Designing a nanobody against a cyclase-domain protein: notes on the interface

The target is an adenylate/guanylate cyclase domain-containing protein from Actinomycetota. The binder is a nanobody, a single antibody domain that reaches its target mostly through three loops, CDR1, CDR2 and CDR3. Residues are numbered sequentially along each chain shown. Structures and outcomes alike are computed, not measured: every effect reported here rests on how a structure prediction model scores the interface.

Target sequence: MVKRTAKIKRPRARRVSAPFLLAARLLDIRATHRAMLERFAKRGAIAIMFTDIVDFTKATEAGGDKTATKLLDAHDAVVETHVRRAKGRIIKSLGDGSMAVFNDPADAVGAAVGILESVRDLPAIRGWKLRVRIGIDVGKPSKRGDDYIGHTVNLAARLTRRARPGEALVTDAVQASLKKLDGEARWEKLGEVALKGLATPPKAWRLRLGRARRKPKASASRRTPARSR

Starting design: DVQLQESGGGSVQAGGSLTLSCTASGLIVSIPIMGWYRQAPGKERELIATILYRGVAIYKDSVQGRFIITRDNTGDNTKSTVTLQMNRLKPEDTAVYYCNTREGYGGGETWGQGTRVTVSS

Folding the sequences together gives this model.
């Protein structure tokens, strides 16, 4: 019985990134792992992602409200694009960051990679380089109205503040769901990470981007606009 | 797959204007990140203008105030057209201009074929 594989290859001719193409090529093995992750998510577990803008207060004080607004607009636009694409939901804006949730932790990491890539490529905004850091955990937080509370939420938020600019920190639970997915991202195991206010330090991984984007495939490029002399 | 259709470009004297257009079709998201890169002879490709969600536009300092990127969405989640209005062109704007689109997680990155812009003194 075919699960959701048809949605991955929909004829609407979407182009997929190299990491996504790799995952799709291993579909039979990945379908089994995806079914396990979906059962985990259906049991009430969700991935929580926080983003924040590095040095936002400093940029606001030096550049004023116009700089702050433009940095926020850029951050929010990038985050919303990637969260929506990854089937996530933005829960709230945090003034200098965002909180998002995902049923599948692999989708949360995919969104994080996309956010970091987009931000890396942006030019400076009023003289300020937009830099973002990200934290992700997965667990069973308590739902409260349209928000979530609990240890998973707090841990993801604290990981975010511990992350380096342009990087993400994720827990072991999140990373274990992603071993096969991302050939362009680099993972560094951190082991236990001391976080202020937590007696039991979580085990975490650092996610870094690989090399900058490569040029499009040469065989697809042949356009020549040389009609006029 | 996402398809890009580029148009515009050509030759103009310094101080002139040109308009580039790029239509992305086959999109999964309604508002992808789209932008223009350029590559001058002997130089690396650089991002000069991008338009983000909700029409947020960001420019490289060298084109700020002269170039205007806008997006026209048809309400159809499968198409997006961006336009780069290039005003007060300078010889240093001479380059091949590439449209680029990124759809986020699971989508991908697509490049246009490139559009030559030549600005003479």

In the starting model, the binder sits against target helices and a neighboring loop. In CDR1, binder Ile33 rests on target Thr81. In CDR2, binder Leu52 meets target Ala77 and Val78, Tyr53 lies on Glu80, Arg54 forms a salt bridge with Glu80, and Ile58 covers Leu122 and Pro123. In CDR3, binder Arg102 forms salt bridges with target Glu117 and Asp121, while Tyr105 lies against Gly110. Each design below is compared with the incumbent, the best design so far.

1. The first design makes one change, Arg102Val, in CDR3. Binder Arg102 pairs with target Glu117 and Asp121, and also lies near the like-charged target Arg213. When you put Arg102Val into the binder, predicted affinity for the target falls sharply, and the incumbent stays. The model finds no placement it can trust. Valine carries no charge, so the likely loss is the pairing with the two target acids.

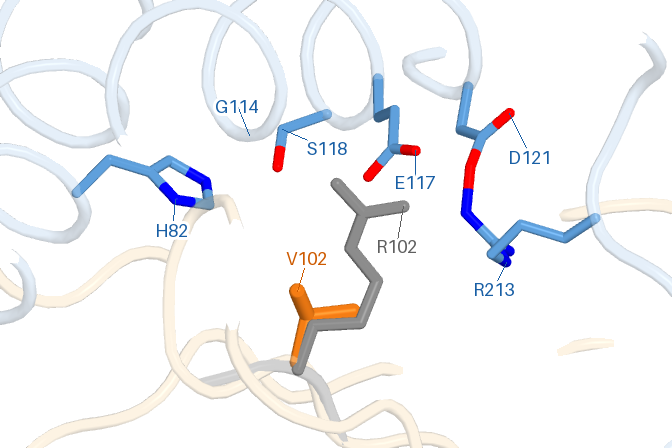
Binder change Arg102Val laid onto the earlier design's pose, near target Glu117, Asp121 and Arg213; old side chain gray, new one orange, target residues blue. In every panel, a dashed line is a polar contact in that particular model; the discussion ignores those that don't recur across predictions.

2. The next design combines Tyr53His in CDR2 with Thr110Asp in CDR3. Binder Tyr53 lies on target Glu80; binder Thr110 has no steady partner. The pair is worth a look, because it badly impairs predicted binding to the target. The incumbent stays. With no dependable pose for either new residue, the contacts cannot say which change does the damage.

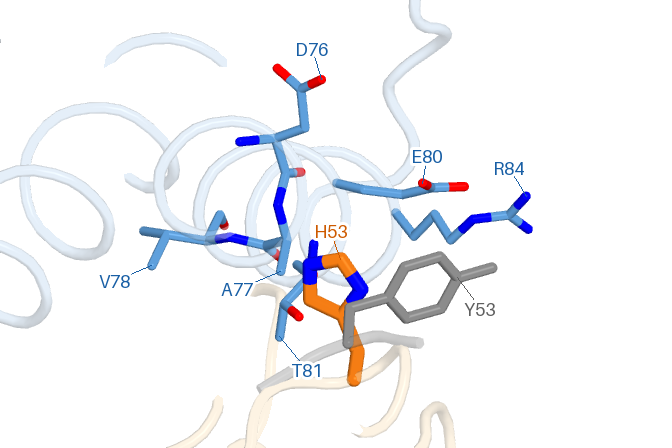
Binder change Tyr53His laid onto the earlier design's pose, with target Ala77, Glu80, Thr81 and Arg84.

3. This design makes three changes: Ile28Thr and Pro32Asn in CDR1, and Tyr105Phe in CDR3. Binder Ile28 and Pro32 have no steady target contacts, while Tyr105 lies against target Gly110. Applied to the incumbent, the three together favor binding in the prediction, and all are carried forward in a new incumbent. Phe105 keeps the Gly110 contact, and Thr28 and Asn32 still touch nothing steadily. The pose shifts, however, bringing binder Ile31 onto target Arg85 and Arg45 onto Pro216. Those added contacts may contribute, but the gain cannot be divided among the changes.

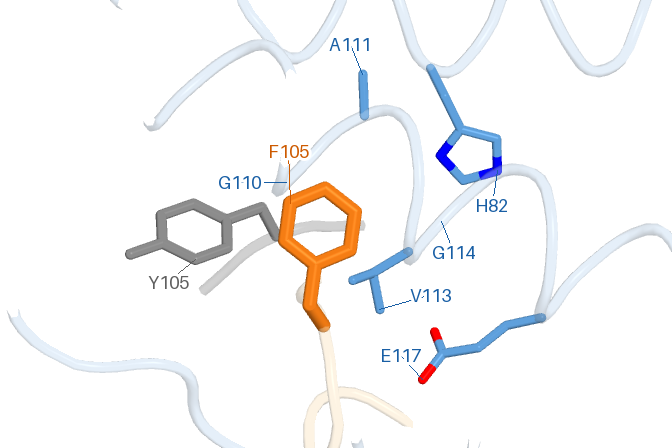
Binder change Tyr105Phe, with the old binder laid onto the new pose, near target His82, Gly110 and Glu117.

4. Now Ile33Lys in CDR1 joins Tyr59Thr in CDR2. Binder Ile33 packs against target Thr81 and His82; Tyr59 only grazes Pro123 and Ala124. Flagging Ile33Lys with Tyr59Thr: probably far looser than the incumbent, on the prediction, so the incumbent stays. The modelled complex loses its definition. Lysine puts a charge where a nonpolar side chain had packed, a plausible problem, though Tyr59Thr may share the blame.

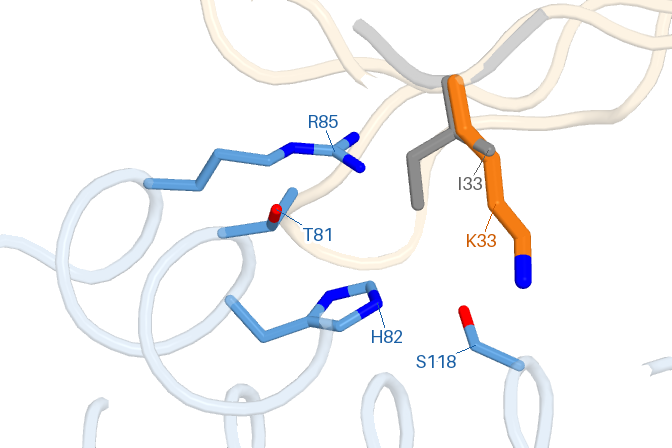
Binder change Ile33Lys laid onto the earlier design's pose, with target Thr81, His82, Arg85 and Ser118.

5. This design combines Tyr53Asp in CDR2 with Phe105Tyr and Gly106Ser in CDR3. In the incumbent, binder Tyr53 packs on target Glu80, Thr81 and Arg84, with a backbone hydrogen bond to Thr81 and a hydrogen bond to Arg84. Phe105 packs on Gly110, and Gly106 lies at the edge of Asp182. For this triple variant, the predicted binding affinity declines steeply; the incumbent stays. No reliable pose emerges. Aspartate near target Glu80 would set two negative charges close together, one possible reason among three changes.

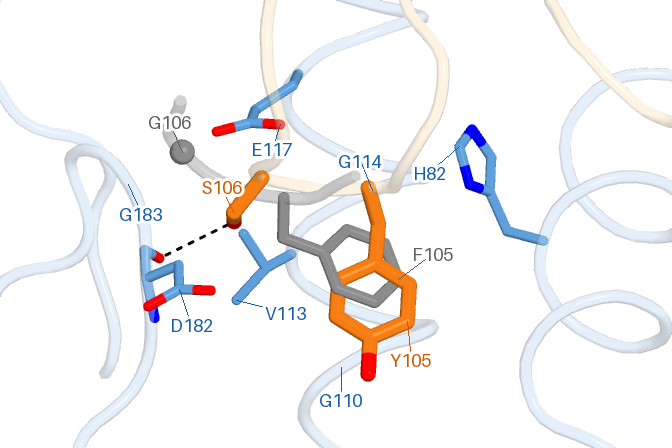
Binder changes Phe105Tyr and Gly106Ser, near target Gly110, Glu117 and Asp182.

6. Three changes again: Ile31Glu in CDR1, Tyr53Asp in CDR2 and Arg102Trp in CDR3. Binder Ile31 packs on target Thr81, Arg84 and Arg85; Tyr53 has the contacts just described; Arg102 pairs with Glu117 and Asp121, close to the like-charged Arg120. Variant Ile31Glu, Tyr53Asp, Arg102Trp on the binder; computed affinity is greatly decreased relative to the incumbent, which stays. The model cannot settle the binder in place. Tryptophan is large but cannot replace arginine's positive charge, which may matter here; the other two changes remain possible culprits.

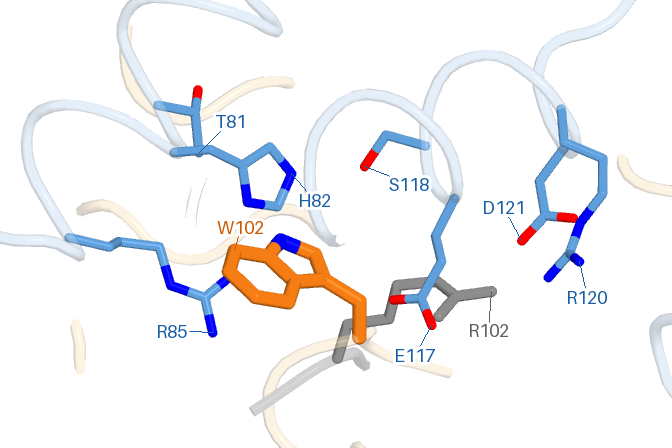
Binder change Arg102Trp laid onto the earlier design's pose, with target Glu117, Arg120 and Asp121.

7. A single change follows: Gly104Asp in CDR3. Binder Gly104 makes only marginal contact with target Arg85. When you put Gly104Asp into the binder, predicted affinity for the target drops a long way, and the incumbent stays. The pose is no longer trustworthy. Charge alone would not predict this, since aspartate could attract Arg85. Glycine is unusually flexible, and the loop may need that freedom.

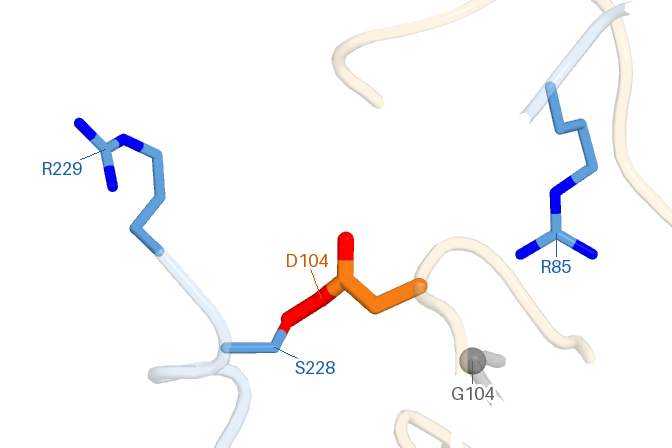
Binder change Gly104Asp, with target Arg85, Ser228 and Arg229.

8. Here Ile31Gln in CDR1 is paired with Tyr59Trp in CDR2. Binder Ile31 packs on target Thr81, Arg84 and Arg85, and Tyr59 lightly meets Pro123 and Ala124. This pair is worth a look, because it strongly impairs predicted binding to the target. The incumbent stays. Neither new residue has a contact that can be relied on. Glutamine is polar where isoleucine offered a nonpolar surface, which may hurt, but Tyr59Trp is not separated from it.

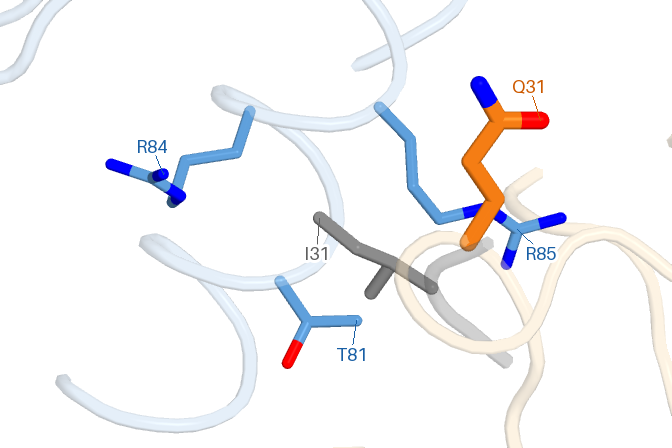
Binder change Ile31Gln laid onto the earlier design's pose, with target Thr81, Arg84 and Arg85.

9. This design joins Ile31Gly in CDR1 to Val56Arg in CDR2. Binder Ile31 has the same three target neighbors, Thr81, Arg84 and Arg85; Val56 packs on target Ala77. Applied to the incumbent, the pair heavily disfavors binding in the prediction, and the incumbent stays. The complex is again poorly defined. Glycine has no side chain to replace isoleucine's packing, while arginine brings bulk and charge to Ala77. Either could contribute.

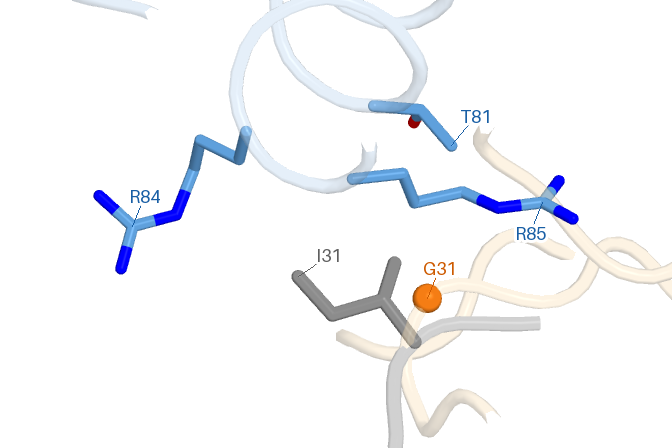
Binder change Ile31Gly laid onto the earlier design's pose, with target Thr81, Arg84 and Arg85.

10. One change in CDR2: Tyr53Leu. Binder Tyr53 packs on target Glu80, Thr81 and Arg84, with its two hydrogen bonds to Thr81 and Arg84. Flagging Tyr53Leu: probably tighter than the incumbent, on the prediction, so Leu53 is carried forward. Leu53 packs on Ala77 and Glu80. As the pose shifts, binder Leu52 gains Ala74 and Glu103 gains a salt bridge with Arg85, while Ile31 loses packing on Arg85 and Val56 on Ala77. Leucine's compact nonpolar side chain may suit Ala77 well enough to offset the lost hydrogen bonds.

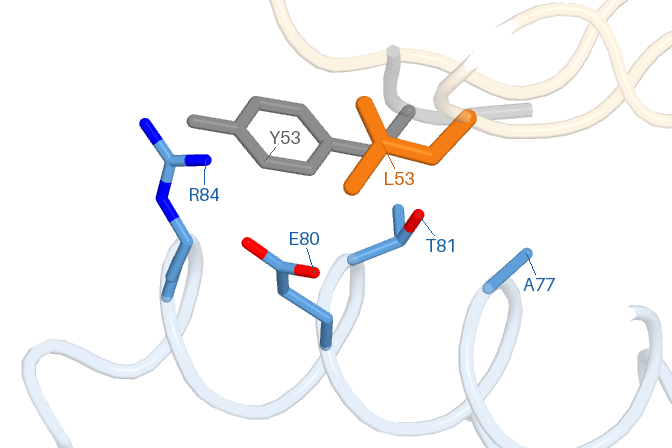
Binder change Tyr53Leu, with target Ala77, Glu80, Thr81 and Arg84.

11. Three changes are made to the new incumbent: Leu53Tyr in CDR2, with Arg102Val and Glu103Lys in CDR3. Binder Leu53 packs on target Ala77 and Glu80, Arg102 pairs with Asp121, and Glu103 holds Arg85 through both a salt bridge and a backbone hydrogen bond. For this variant, the predicted binding affinity declines severely; the incumbent stays. Its pose is too uncertain to interpret. Removing Arg102's charge is a likely contributor, but the design cannot isolate it.

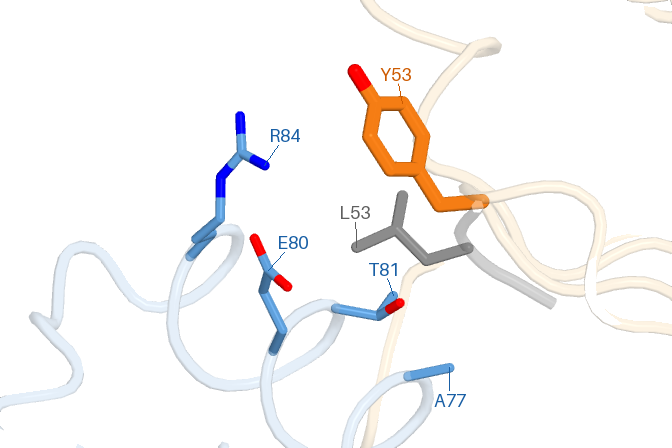
Binder change Leu53Tyr laid onto the earlier design's pose, with target Ala77, Glu80, Thr81 and Arg84.

12. The next design keeps binder Glu103 and makes only Leu53Tyr and Arg102Val. Leu53 lies on target Ala77 and Glu80; Arg102 pairs with Asp121. Variant Leu53Tyr, Arg102Val on the binder; modelled affinity is far below that of the incumbent, which stays. Once more, no firm placement appears. The outcome fits a need for positive charge opposite Asp121, and shows that Glu103Lys is not required for a large loss.

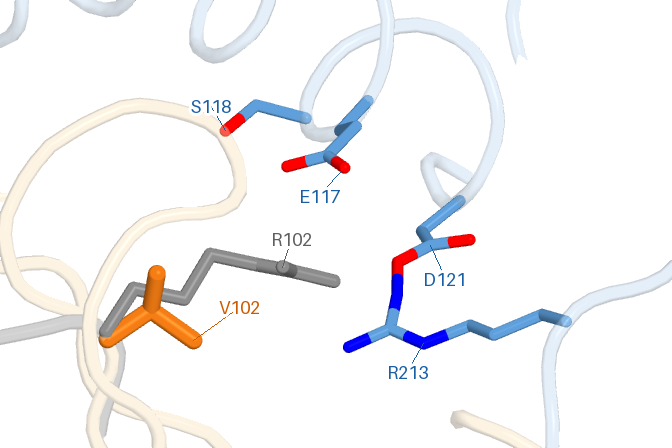
Binder change Arg102Val laid onto the earlier design's pose, with target Glu117, Asp121 and Arg213.

13. This time Arg102 is untouched, and the changes are Ile31Met, Leu53Tyr and Glu103Lys. Binder Ile31 packs on target Thr81 and Arg84 and has a backbone hydrogen bond to Arg85; Leu53 and Glu103 have the contacts given above. When you put these three into the binder, predicted affinity for the target falls, though less drastically than in the preceding design. The incumbent stays. Met31 packs on Arg84 and Arg85, Tyr53 regains a hydrogen bond to Arg84, and Lys103 keeps its backbone bond to Arg85. Lysine cannot form Glu103's salt bridge with Arg85, a possible cost, but the cause remains shared.

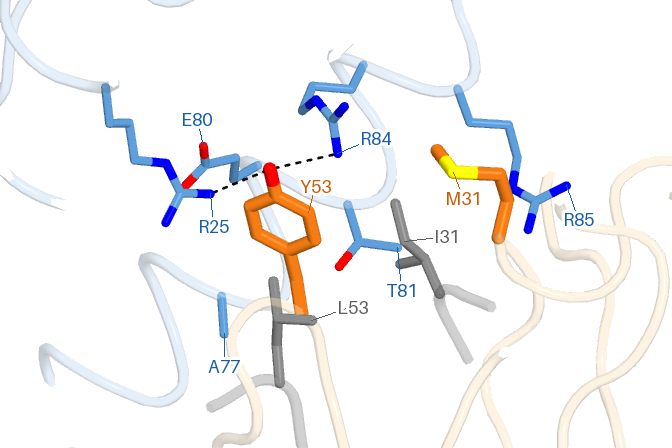
Binder changes Leu53Tyr and Ile31Met, with target Ala77, Glu80, Arg84 and Arg85.

14. Two CDR3 changes come together: Glu103Lys and Phe105Tyr. Binder Glu103 has its salt bridge and backbone hydrogen bond to target Arg85; Phe105 packs on Ala86, Asp107 and Gly110. The pair is worth a look, because it improves predicted binding to the target, and both changes are carried forward. Lys103 keeps only the backbone bond, and Tyr105 packs on Gly110. Elsewhere the pose shifts, and binder Asn32 gains a hydrogen bond to Arg85. That may offset the lost salt bridge, but the contacts do not fully explain the gain or divide it between the changes.

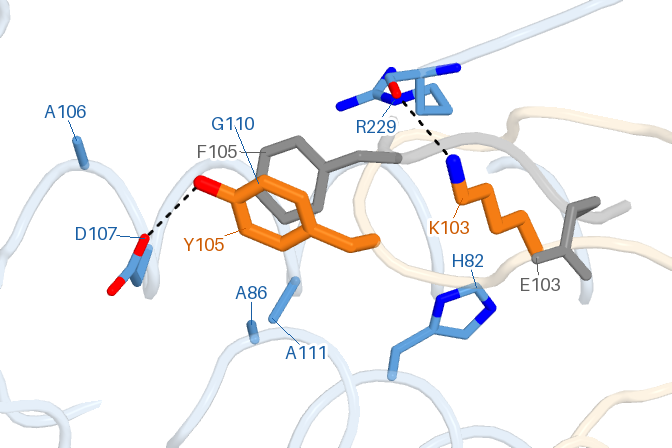
Binder changes Phe105Tyr and Glu103Lys, with target Ala86, Asp107, Gly110 and Arg229.

15. Leu53Tyr and Arg102Val return, now on the incumbent with Lys103 and Tyr105. Binder Leu53 packs on target Ala77 and Glu80; Arg102 pairs with Glu117 and Asp121. Applied to this incumbent, the pair very strongly disfavors binding in the prediction, so the incumbent stays. Tyr53 packs on Ala77, Glu80 and Arg84 and hydrogen-bonds to Arg84, yet Val102 has only slight contact near Asp121. The extra tyrosine contacts evidently do not compensate, and the lost charge pairing is a plausible reason.

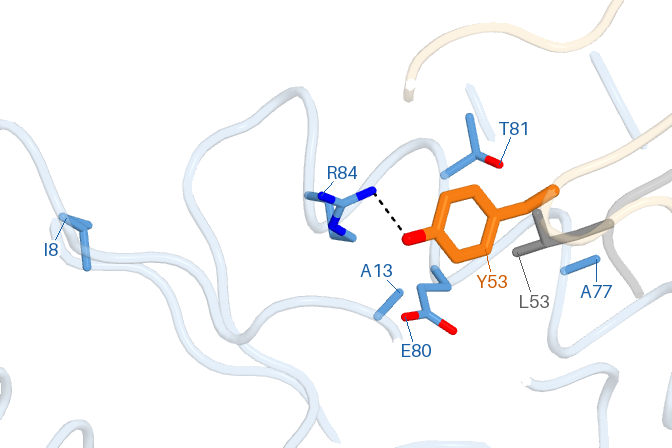
Binder change Leu53Tyr, with target Ala77, Glu80, Thr81 and Arg84.

16. Arg102Val now stands alone on the same incumbent. Binder Arg102 again pairs with target Glu117 and Asp121. Flagging Arg102Val: probably far looser than the incumbent, on the prediction, and the incumbent stays. The pose shifts and Val102 finds no steady partner. With no other change present, the large predicted loss belongs to this substitution, most simply because valine cannot form the salt bridges.

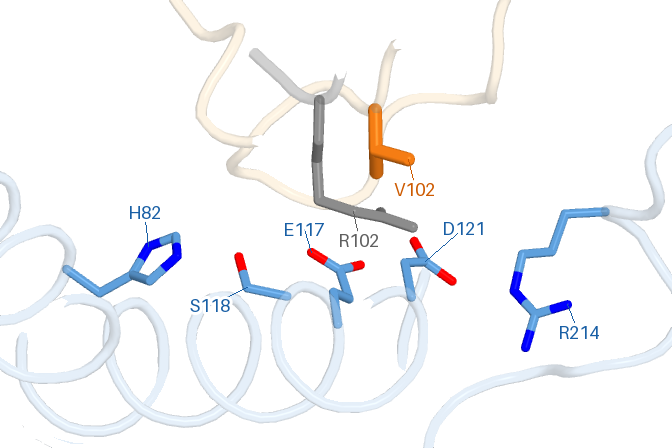
Binder change Arg102Val, with target Glu117, Ser118 and Asp121.

The overall best is the design from paragraph 14. Relative to the start it carries Ile28Thr, Pro32Asn, Tyr53Leu and Glu103Lys; position 105 is tyrosine again. It is predicted to bind far better than the starting design.

Final design: DVQLQESGGGSVQAGGSLTLSCTASGLTVSINIMGWYRQAPGKERELIATILLRGVAIYKDSVQGRFIITRDNTGDNTKSTVTLQMNRLKPEDTAVYYCNTRKGYGGGETWGQGTRVTVSS

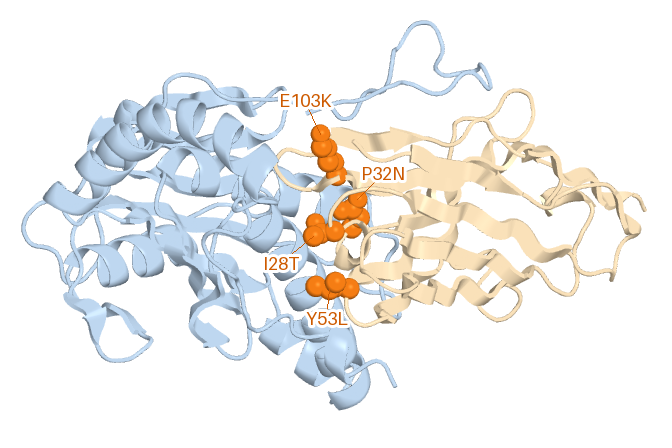
The whole final complex, target pale blue and binder pale orange, with side chains that differ from the start shown as orange spheres.

What does this target want from a binder? The predictions most clearly favor a positive charge at binder position 102, facing target Glu117 and Asp121. Arg102Val alone is heavily penalized in two different backgrounds; tryptophan also fails there, but only in company.

At binder position 53, leucine against target Ala77 and Glu80 is favored over tyrosine in the one direct comparison. Histidine and aspartate appear only in failed combinations. Around target Thr81, Arg84 and Arg85, the predictions are consistent with keeping nonpolar isoleucine at binder positions 31 and 33, although every replacement there came with another change.

Keep glycine at binder position 104: aspartate alone is strongly disfavored. Position 105 seems to suit an aromatic side chain against target Gly110, but phenylalanine and tyrosine each appear in an improved combination, so neither is a proven preference. Lysine at 103 is acceptable in the best design, yet its own effect is unresolved.

Binder Leu52 and Ile58 supply nonpolar contacts, and Arg54 pairs with target Glu80; none was varied, so their importance is inferred from the model. Avoid giving up the charge at 102, and be wary of polar or charged replacements where the binder packs through nonpolar side chains.